The target is a KH domain-containing protein from an unclassified Spiroplasma, and the sequence shown may be one domain of it.

Target: MMNYINTVKILISPIVKDINNIQIRMLNENDNELEILIMTSDSDLARLIGKKGLIIDSICRLVNVKASREQKRIKVSLEAFNE

Starting antibody Fv: VH: EVQLQQFGAELVKPGASVKISCKASGYTFAFYDIDWVKQSHGKSLEWIGDIFPFDGDTVYNQKFKGKATLTVDKSSSTAYMELRSLTSEDTAIYYCARSGRNGMYHWGQGTSVTVSS VL: DIVMTQSPSSLSVSAGEKVTMSCKSSQSLYDSDYGENYLAWYQQKPGQPPKLLISGASTRASGVPDRFTGSGSGTDFTLTISSVQAEDLAVYYCQNLYKSPYTFGAGTKLELK

Computed backbone of the complex, before any changes:
């Protein structure tokens, strides 16, 4: 659990402007799936999405390399604090 | 409801330029690319390029480099395409569309550009 | 550039018939890292902009009826309409979304007899 949250934090830190104002939470967990929510400002959310959604896709891919060794699948969700 | 508003027609002379607009509403403009597509004479569709409004990052089809320039105004949630040095071959309908990873989910109604003397 | 080839160029069918149309790409559109094909299908009725029907080769867009089915992988893709209705008369386009420039096929025109 904590390993995946730390992995996500490490991956997003060079991308976002304000890492200290970002929350990363586990939403759901079952035997094979985890859902991680990243909450940011609108600007950092746009940075995490990236052109054509390619940044968030890369983050999900890298997190899931780790998860697949443990036979798990990670779903990553993004939300802005301010709607 | 996501909407992309385009004006229906532009009549222009050869050699001139035209700047067509695409006003977005119903979503956060900065989060999604705007793509531009040319359709000549009711024929096939040609992808012109895209722009990511957050930072203005733009990719062009090489065929349209030098012809088209894509910009955005984030304060008005409006994307623009300027076509320069117009010829009769530029006569077409030009669409804007909001895209995601897997397709162009929302399209404007198109702007018909007619180049004639 | 990835070339998208659609066939046939036109179809004329009776209401209620099943139709299939083909889209072939000059390069694979399959991303093995995600297990996904970056291929979209669009429907364009006269005087209207294109409308997304299928994303990821096989996923129906919101509001698209079940009679529309996308299938195929890699370089060979098929759009199937299980029972054609009058409102399905349109030109159908496929699009490469794997690699820029994001090219379209020339379209397949569906007409009712």

The site comprises a Gly50-Lys51-Lys52 loop and flanking helical surfaces, Asp42 to Ile49 and Leu54 to Leu62. Binder residues are labelled VH or VL and numbered sequentially along each chain; unlabelled residues are the target's. All structures and binding outcomes are in silico predictions, reflecting a model's view of the interface rather than measurement.

At the start, VH Asp33, VH Asp35 and VH Asp50 form salt bridges with the loop lysines. VH Phe31 and VH Phe54 lie against the first helical surface, while VH Arg101, VL Asp33 and VL Tyr34 meet the second.

Per the model, VH G100T probably enhances recognition of the target. Like glycine, threonine at this CDR-H3 position only grazes Lys52, so the benefit may be indirect. VL Tyr34 gains contact with Leu54 and a hydrogen bond to Ser58, while VH Arg101 loses both its salt bridge to Asp57 and its proximity to the like-charged Arg61. This variant becomes the current lead.

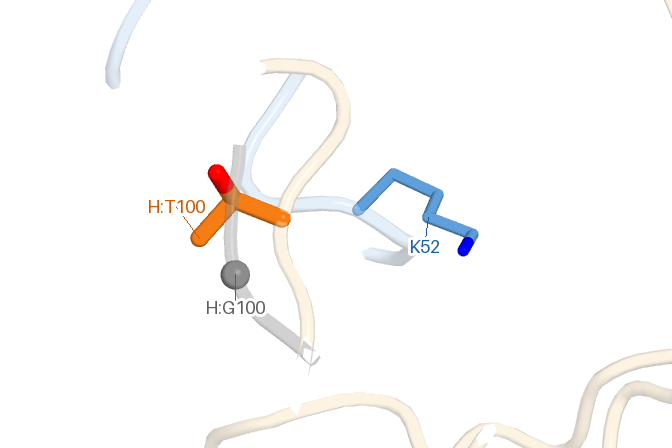
VH G100T beside Lys52, with the old side chain gray, the new one orange and target residues blue. Throughout, dashed lines are the polar contacts of just the one model drawn; only those that persist from model to model count as bonds in the text.

Against the target, VH F52L with VH V59P makes for a much worse predicted binder. In the lead's CDR-H2, VH Phe52 covers Gly50 and Lys51, and VH Val59 also meets Lys51. The variant cannot be placed reliably on the target, so contacts cannot say whether the lost ring or proline's backbone constraint is responsible.

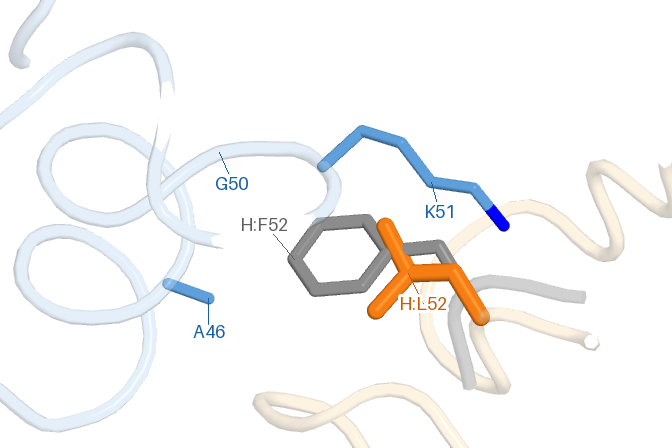
VH F52L with Ala46, Gly50 and Lys51.

Introduced into the current lead, VH S99Q and VL G35W produce a large loss in predicted binding. VH Ser99 hydrogen-bonds to Lys52 in the lead, and VL Gly35 just reaches Arg61. Both replacements add bulk, but the model finds no dependable binding arrangement, leaving the cause unresolved.

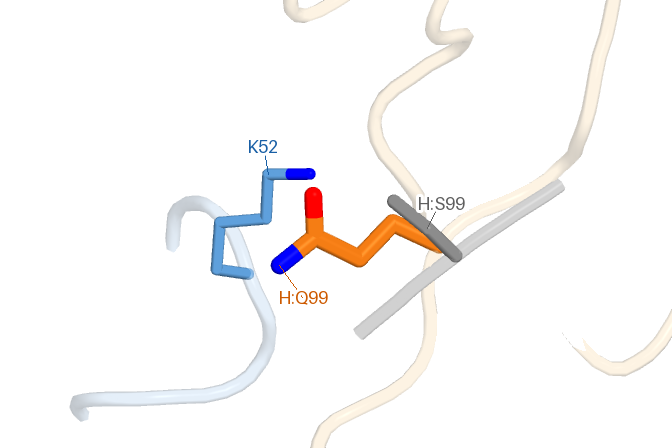
VH S99Q near Lys52, with the variant overlaid on the earlier design's pose.

Per the model, VL D33F with VL Y34F probably improves recognition. In CDR-L1, VL Asp33, by now only brushing Arg61, gives way to a ring that rests on Ser58, Arg61 and Leu62, with a backbone hydrogen bond to Arg61. VL Phe34 gives up tyrosine's hydrogen bonds but lies against Leu54, Asp57 and Ser58. Broader nonpolar coverage of this helix plausibly helps, and both substitutions are carried forward.

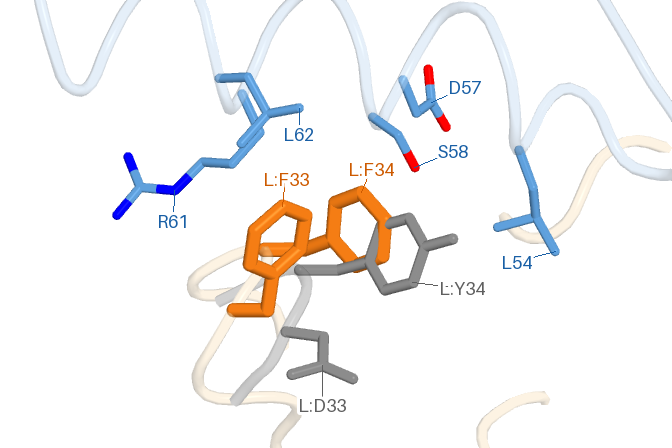
VL D33F and VL Y34F with Leu54, Asp57, Ser58, Arg61 and Leu62.

Against the target, VH Y105H makes for an essentially unchanged binder in the prediction. Neither side chain at this CDR-H3 position keeps a consistent contact with the target. The lead retains tyrosine.

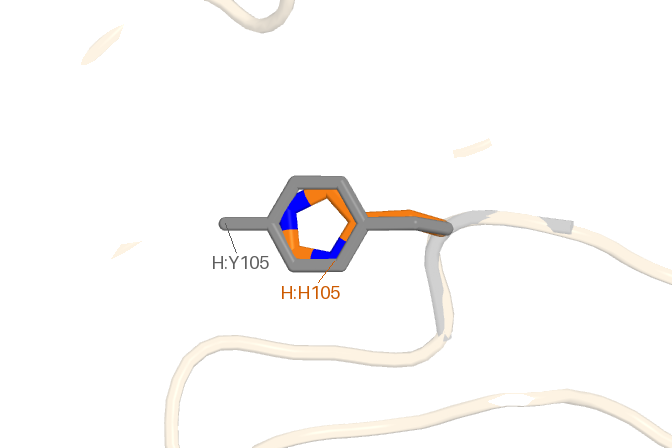
VH Y105H, with no target residue near enough to draw.

Introduced into the current lead, VH R101W produces a steep loss in modelled binding. Tryptophan keeps arginine's main-chain hydrogen bond with Lys52 and its Leu54 contact, and adds packing against Lys52 and Asp57. However, VH Phe31 loses Asp42, and Arg61 trades VL Phe33 for VL Phe34 and VL Glu36. The bulky ring may unsettle the wider interface.

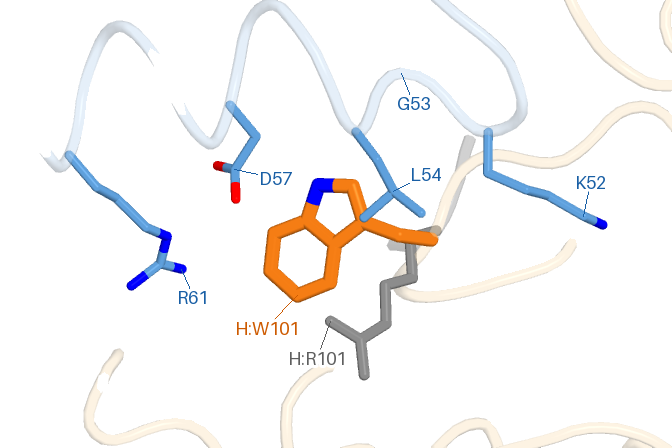
VH R101W with Lys52, Gly53, Leu54, Asp57 and Arg61.

Per the model, VH R101Y with VL F34Y probably impairs recognition severely. VH Tyr101 keeps arginine's contacts and adds a hydrogen bond to Asp57, while VL Tyr34 exchanges its packing around Leu54 for hydrogen bonds to Ser58 and Arg61. As with tryptophan, VL Phe33 loses Arg61 and VH Phe31 loses Asp42. This suggests that a ring fits poorly at VH 101, though the VL substitution may contribute.

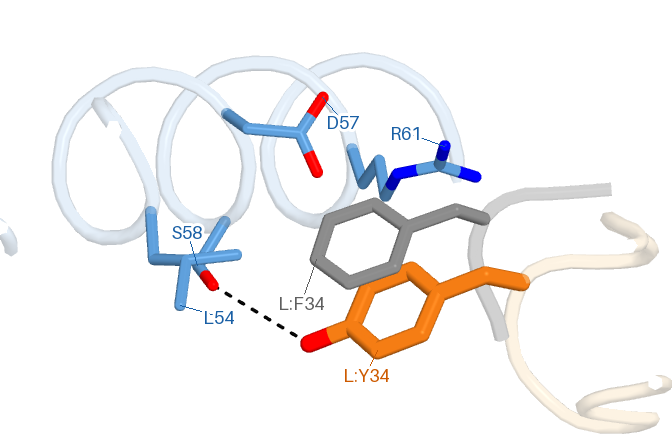
VL F34Y with Leu54, Asp57, Ser58 and Arg61.

Against the target, VH V59L with VH S99T is predicted to make a far worse binder. Although both substitutions are conservative, valine's packing against Lys51 and serine's hydrogen bond to Lys52 fade to glancing contacts. VH Arg101 also leaves Lys52 and Leu54 to pair with Asp57. The fit around the lysines appears sensitive to small changes in shape.

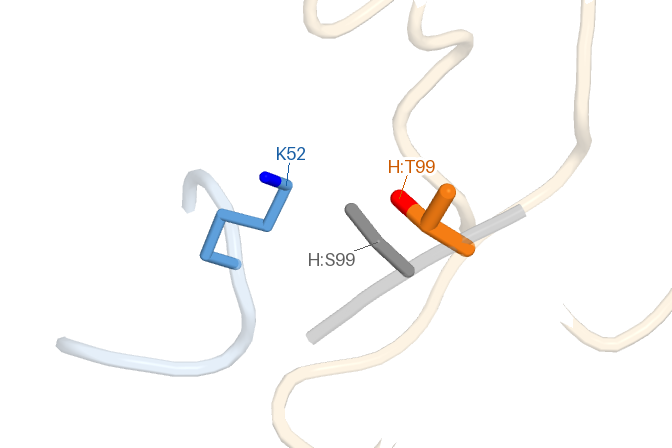
VH S99T beside Lys52.

Introduced into the current lead, VH F31Y and VH R101L produce a large computed loss in binding. In CDR-H1, tyrosine keeps Leu45, Ala46 and Ile49 but replaces packing against Asp42 with a hydrogen bond. Leucine preserves arginine's contacts and also leans on Lys52. These modest differences do not explain the loss.

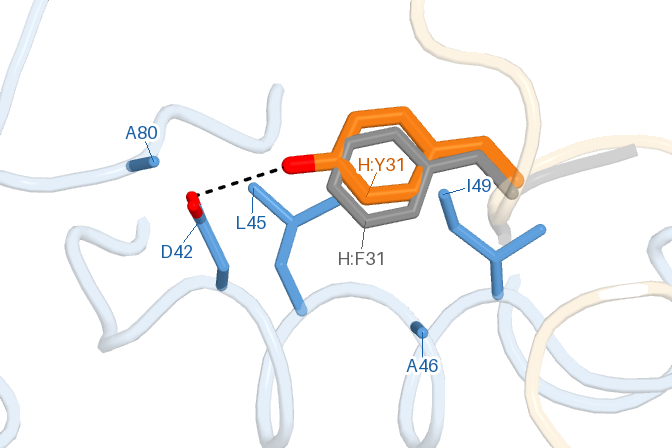
VH F31Y with Asp42, Leu45, Ala46, Ile49 and Ala80.

Per the model, VH F52Y probably leaves recognition intact. The ring still covers Gly50 and Lys51, and its hydroxyl bonds to the Ala46 backbone, while VH Phe31 loses Asp42. These effects may cancel, and the lead keeps phenylalanine.

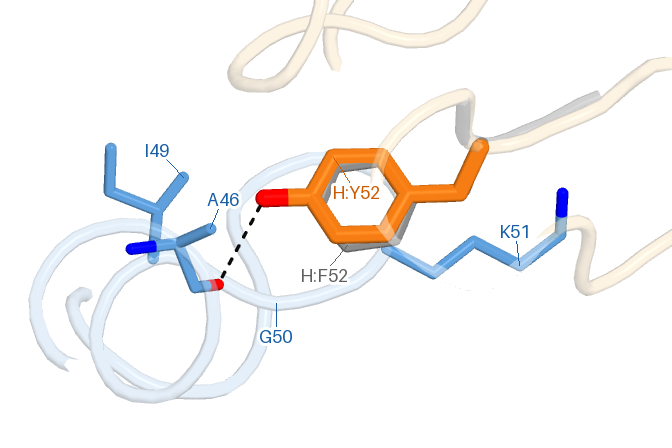
VH F52Y with Ala46, Ile49, Gly50 and Lys51.

Against the target, VH A30I with VL G35E makes for a better predicted binder. Where alanine hardly reaches Ala46, the larger isoleucine settles against both Asp42 and Ala46. Glutamate replaces a glycine with no lasting contact, lying along Arg61 and pairing with its positive charge. Either substitution could supply the gain, and both enter the current lead.

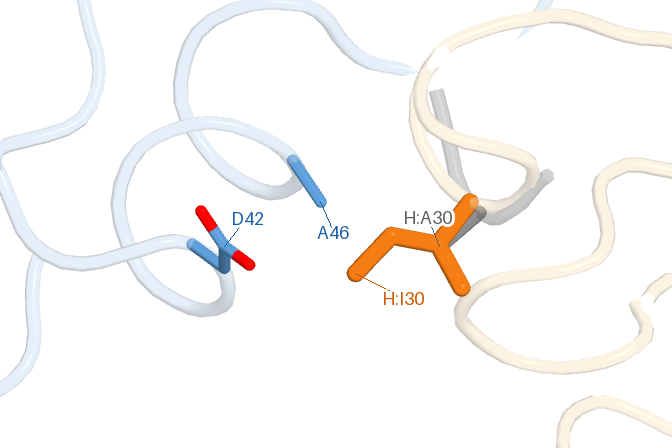
VH A30I with Asp42 and Ala46.

Introduced into the current lead, VH D35R and VL Y102D produce a sharp loss in predicted binding. Arginine turns a salt bridge with Lys52 into a meeting of positive charges. VL Asp102 in CDR-L3 does pair with Lys52, which tyrosine only skims, but VH Asp33 and VH Asp50 lose their bridges to Lys51. Even with VH Asp57 taking up Lys51, the rearranged charges seem a poor replacement for the original acidic cluster.

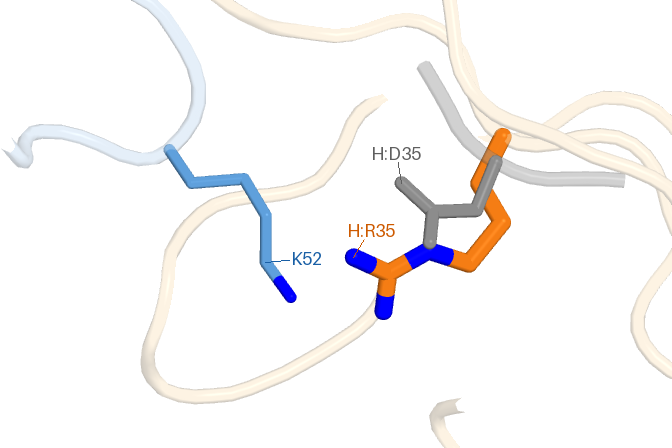
VH D35R beside Lys52.

Per the model, VL E35Y with VL Y102A probably leaves recognition about the same. VL Tyr35 stays against Arg61, with a hydrogen bond replacing the salt bridge, and alanine gives up only a marginal Lys52 contact. Neither substitution is kept.

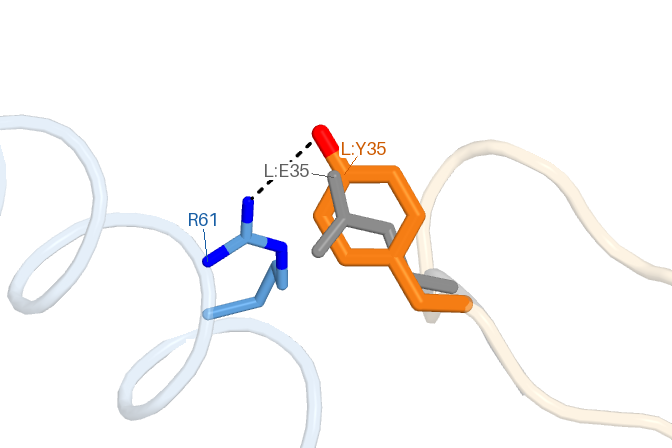
VL E35Y beside Arg61.

Against the target, VH F31L with VH D57Y makes for a worse binder in the model. Leucine holds Leu45 and Ala46 but misses Asp42 and Ile49, whereas VH Tyr57 keeps aspartate's packing and backbone hydrogen bond to Lys51. VH Arg101 also lets go of Lys52 and Leu54. Reduced coverage may outweigh the contacts gained elsewhere.

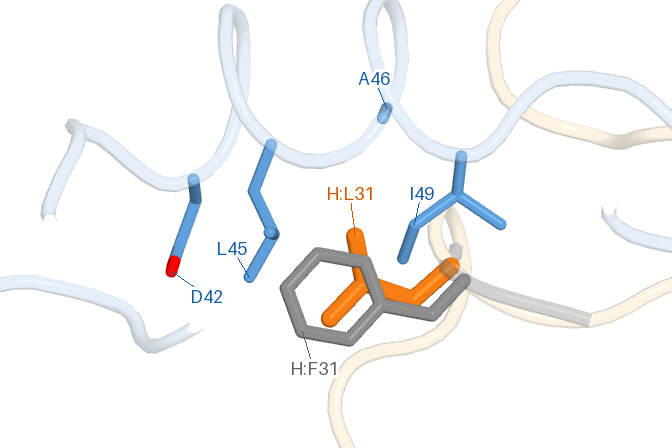
VH F31L with Asp42, Leu45, Ala46 and Ile49.

Introduced into the current lead, VH F31Y and VH F54A produce a loss in expected binding. Tyrosine again hydrogen-bonds to Asp42, which VH Ile30 now loses. Alanine scarcely reaches Ala46, where VH Phe54 spans Ser43, Ala46 and Arg47. Thinner packing on this helix is a likely cause.

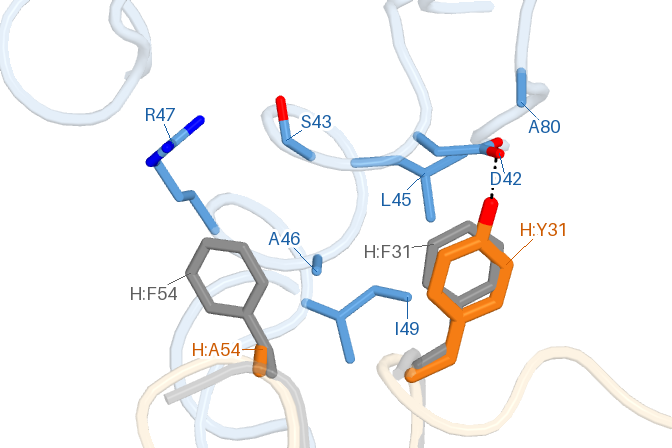
VH F31Y and VH F54A with Asp42, Ser43, Leu45, Ala46, Arg47 and Ile49.

Per the model, VH R101L with VL Y102L probably preserves recognition. VH Leu101 keeps the Leu54 contact and the main-chain bond with Lys52, and VL 102 remains peripheral. Arginine's charge therefore seems dispensable here, which casts suspicion on VH F31Y in its earlier pairing with VH R101L, although the backgrounds differ. The lead is unchanged.

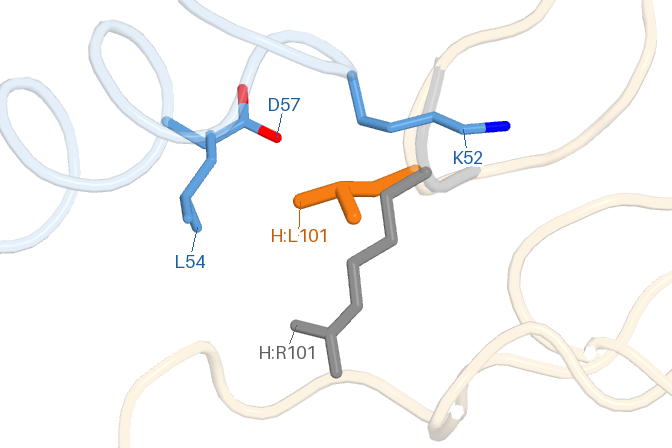
VH R101L with Lys52, Leu54 and Asp57.

Against the target, VL E35W makes for a comparable predicted binder. Tryptophan gives up the salt bridge but still lies against Arg61, suggesting that charge pairing is optional at this position. Glutamate stays in the lead.

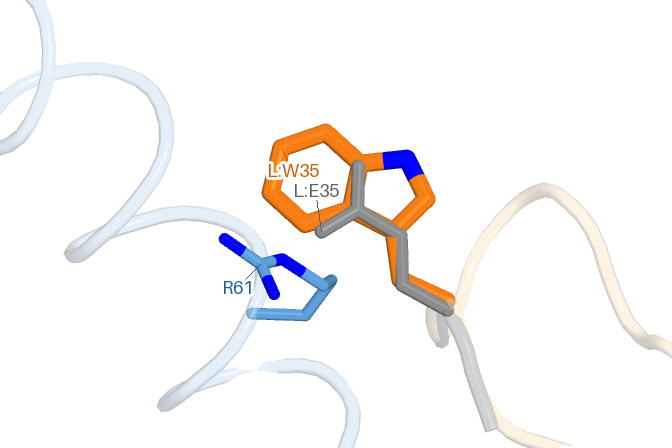
VL E35W beside Arg61.

Introduced into the current lead, VH F54K produces a large loss in modelled binding. Lysine retains Ala46 but loses Ser43 and Arg47, and the Fv sits differently on the target. A flexible positive side chain near Arg47 is probably a poor substitute for a broad nonpolar ring.

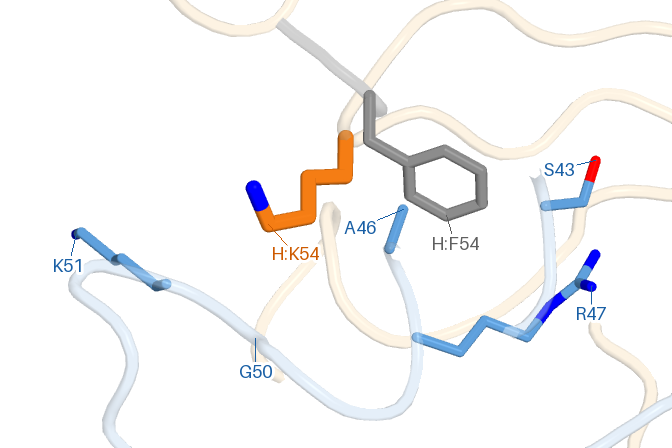
VH F54K with Ser43, Ala46, Arg47, Gly50 and Lys51.

The best design overall carries VH A30I, VH G100T, VL D33F, VL Y34F and VL G35E. It is predicted to bind far better than the starting Fv, with a confidently modelled interface.

Final design: VH: EVQLQQFGAELVKPGASVKISCKASGYTFIFYDIDWVKQSHGKSLEWIGDIFPFDGDTVYNQKFKGKATLTVDKSSSTAYMELRSLTSEDTAIYYCARSTRNGMYHWGQGTSVTVSS VL: DIVMTQSPSSLSVSAGEKVTMSCKSSQSLYDSFFEENYLAWYQQKPGQPPKLLISGASTRASGVPDRFTGSGSGTDFTLTISSVQAEDLAVYYCQNLYKSPYTFGAGTKLELK

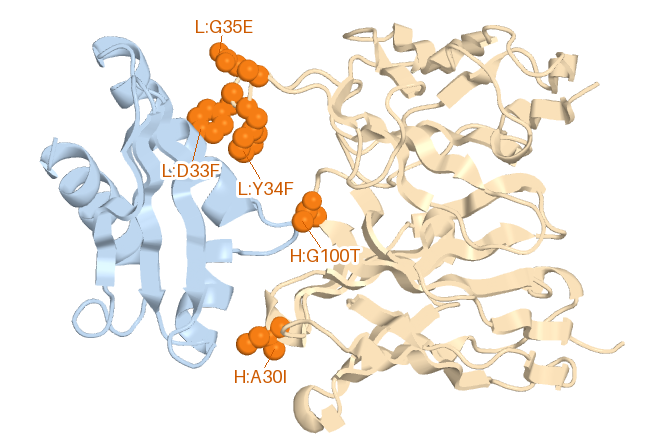
The final complex, with the target pale blue, the binder pale orange and side chains that differ from the start as orange spheres.

The predictions favor an acidic center with nonpolar packing on either side. Lys51 and Lys52 are best served by aspartates at VH 33, 35 and 50, a small hydrogen-bonding serine at VH 99, valine at VH 59, and phenylalanine or tyrosine at VH 52. The surface around Ala46 favors isoleucine at VH 30 and phenylalanines at VH 31 and 54. The other helix favors phenylalanines at VL 33 and 34, plus a VL 35 side chain that reaches Arg61, whether glutamate, tyrosine or tryptophan. In CDR-H3, threonine is preferred to glycine at VH 100, and VH 101 suits arginine or, in one setting, leucine.

The predictions argue against aromatic rings at VH 101 and lysine at VH 54. Paired substitutions also caution against positive charge in the acidic cluster, reshaping the residues around the lysines, and shrinking or hydroxylating VH Phe31. An added hydrogen bond or salt bridge is no assurance of better predicted binding when existing packing is lost.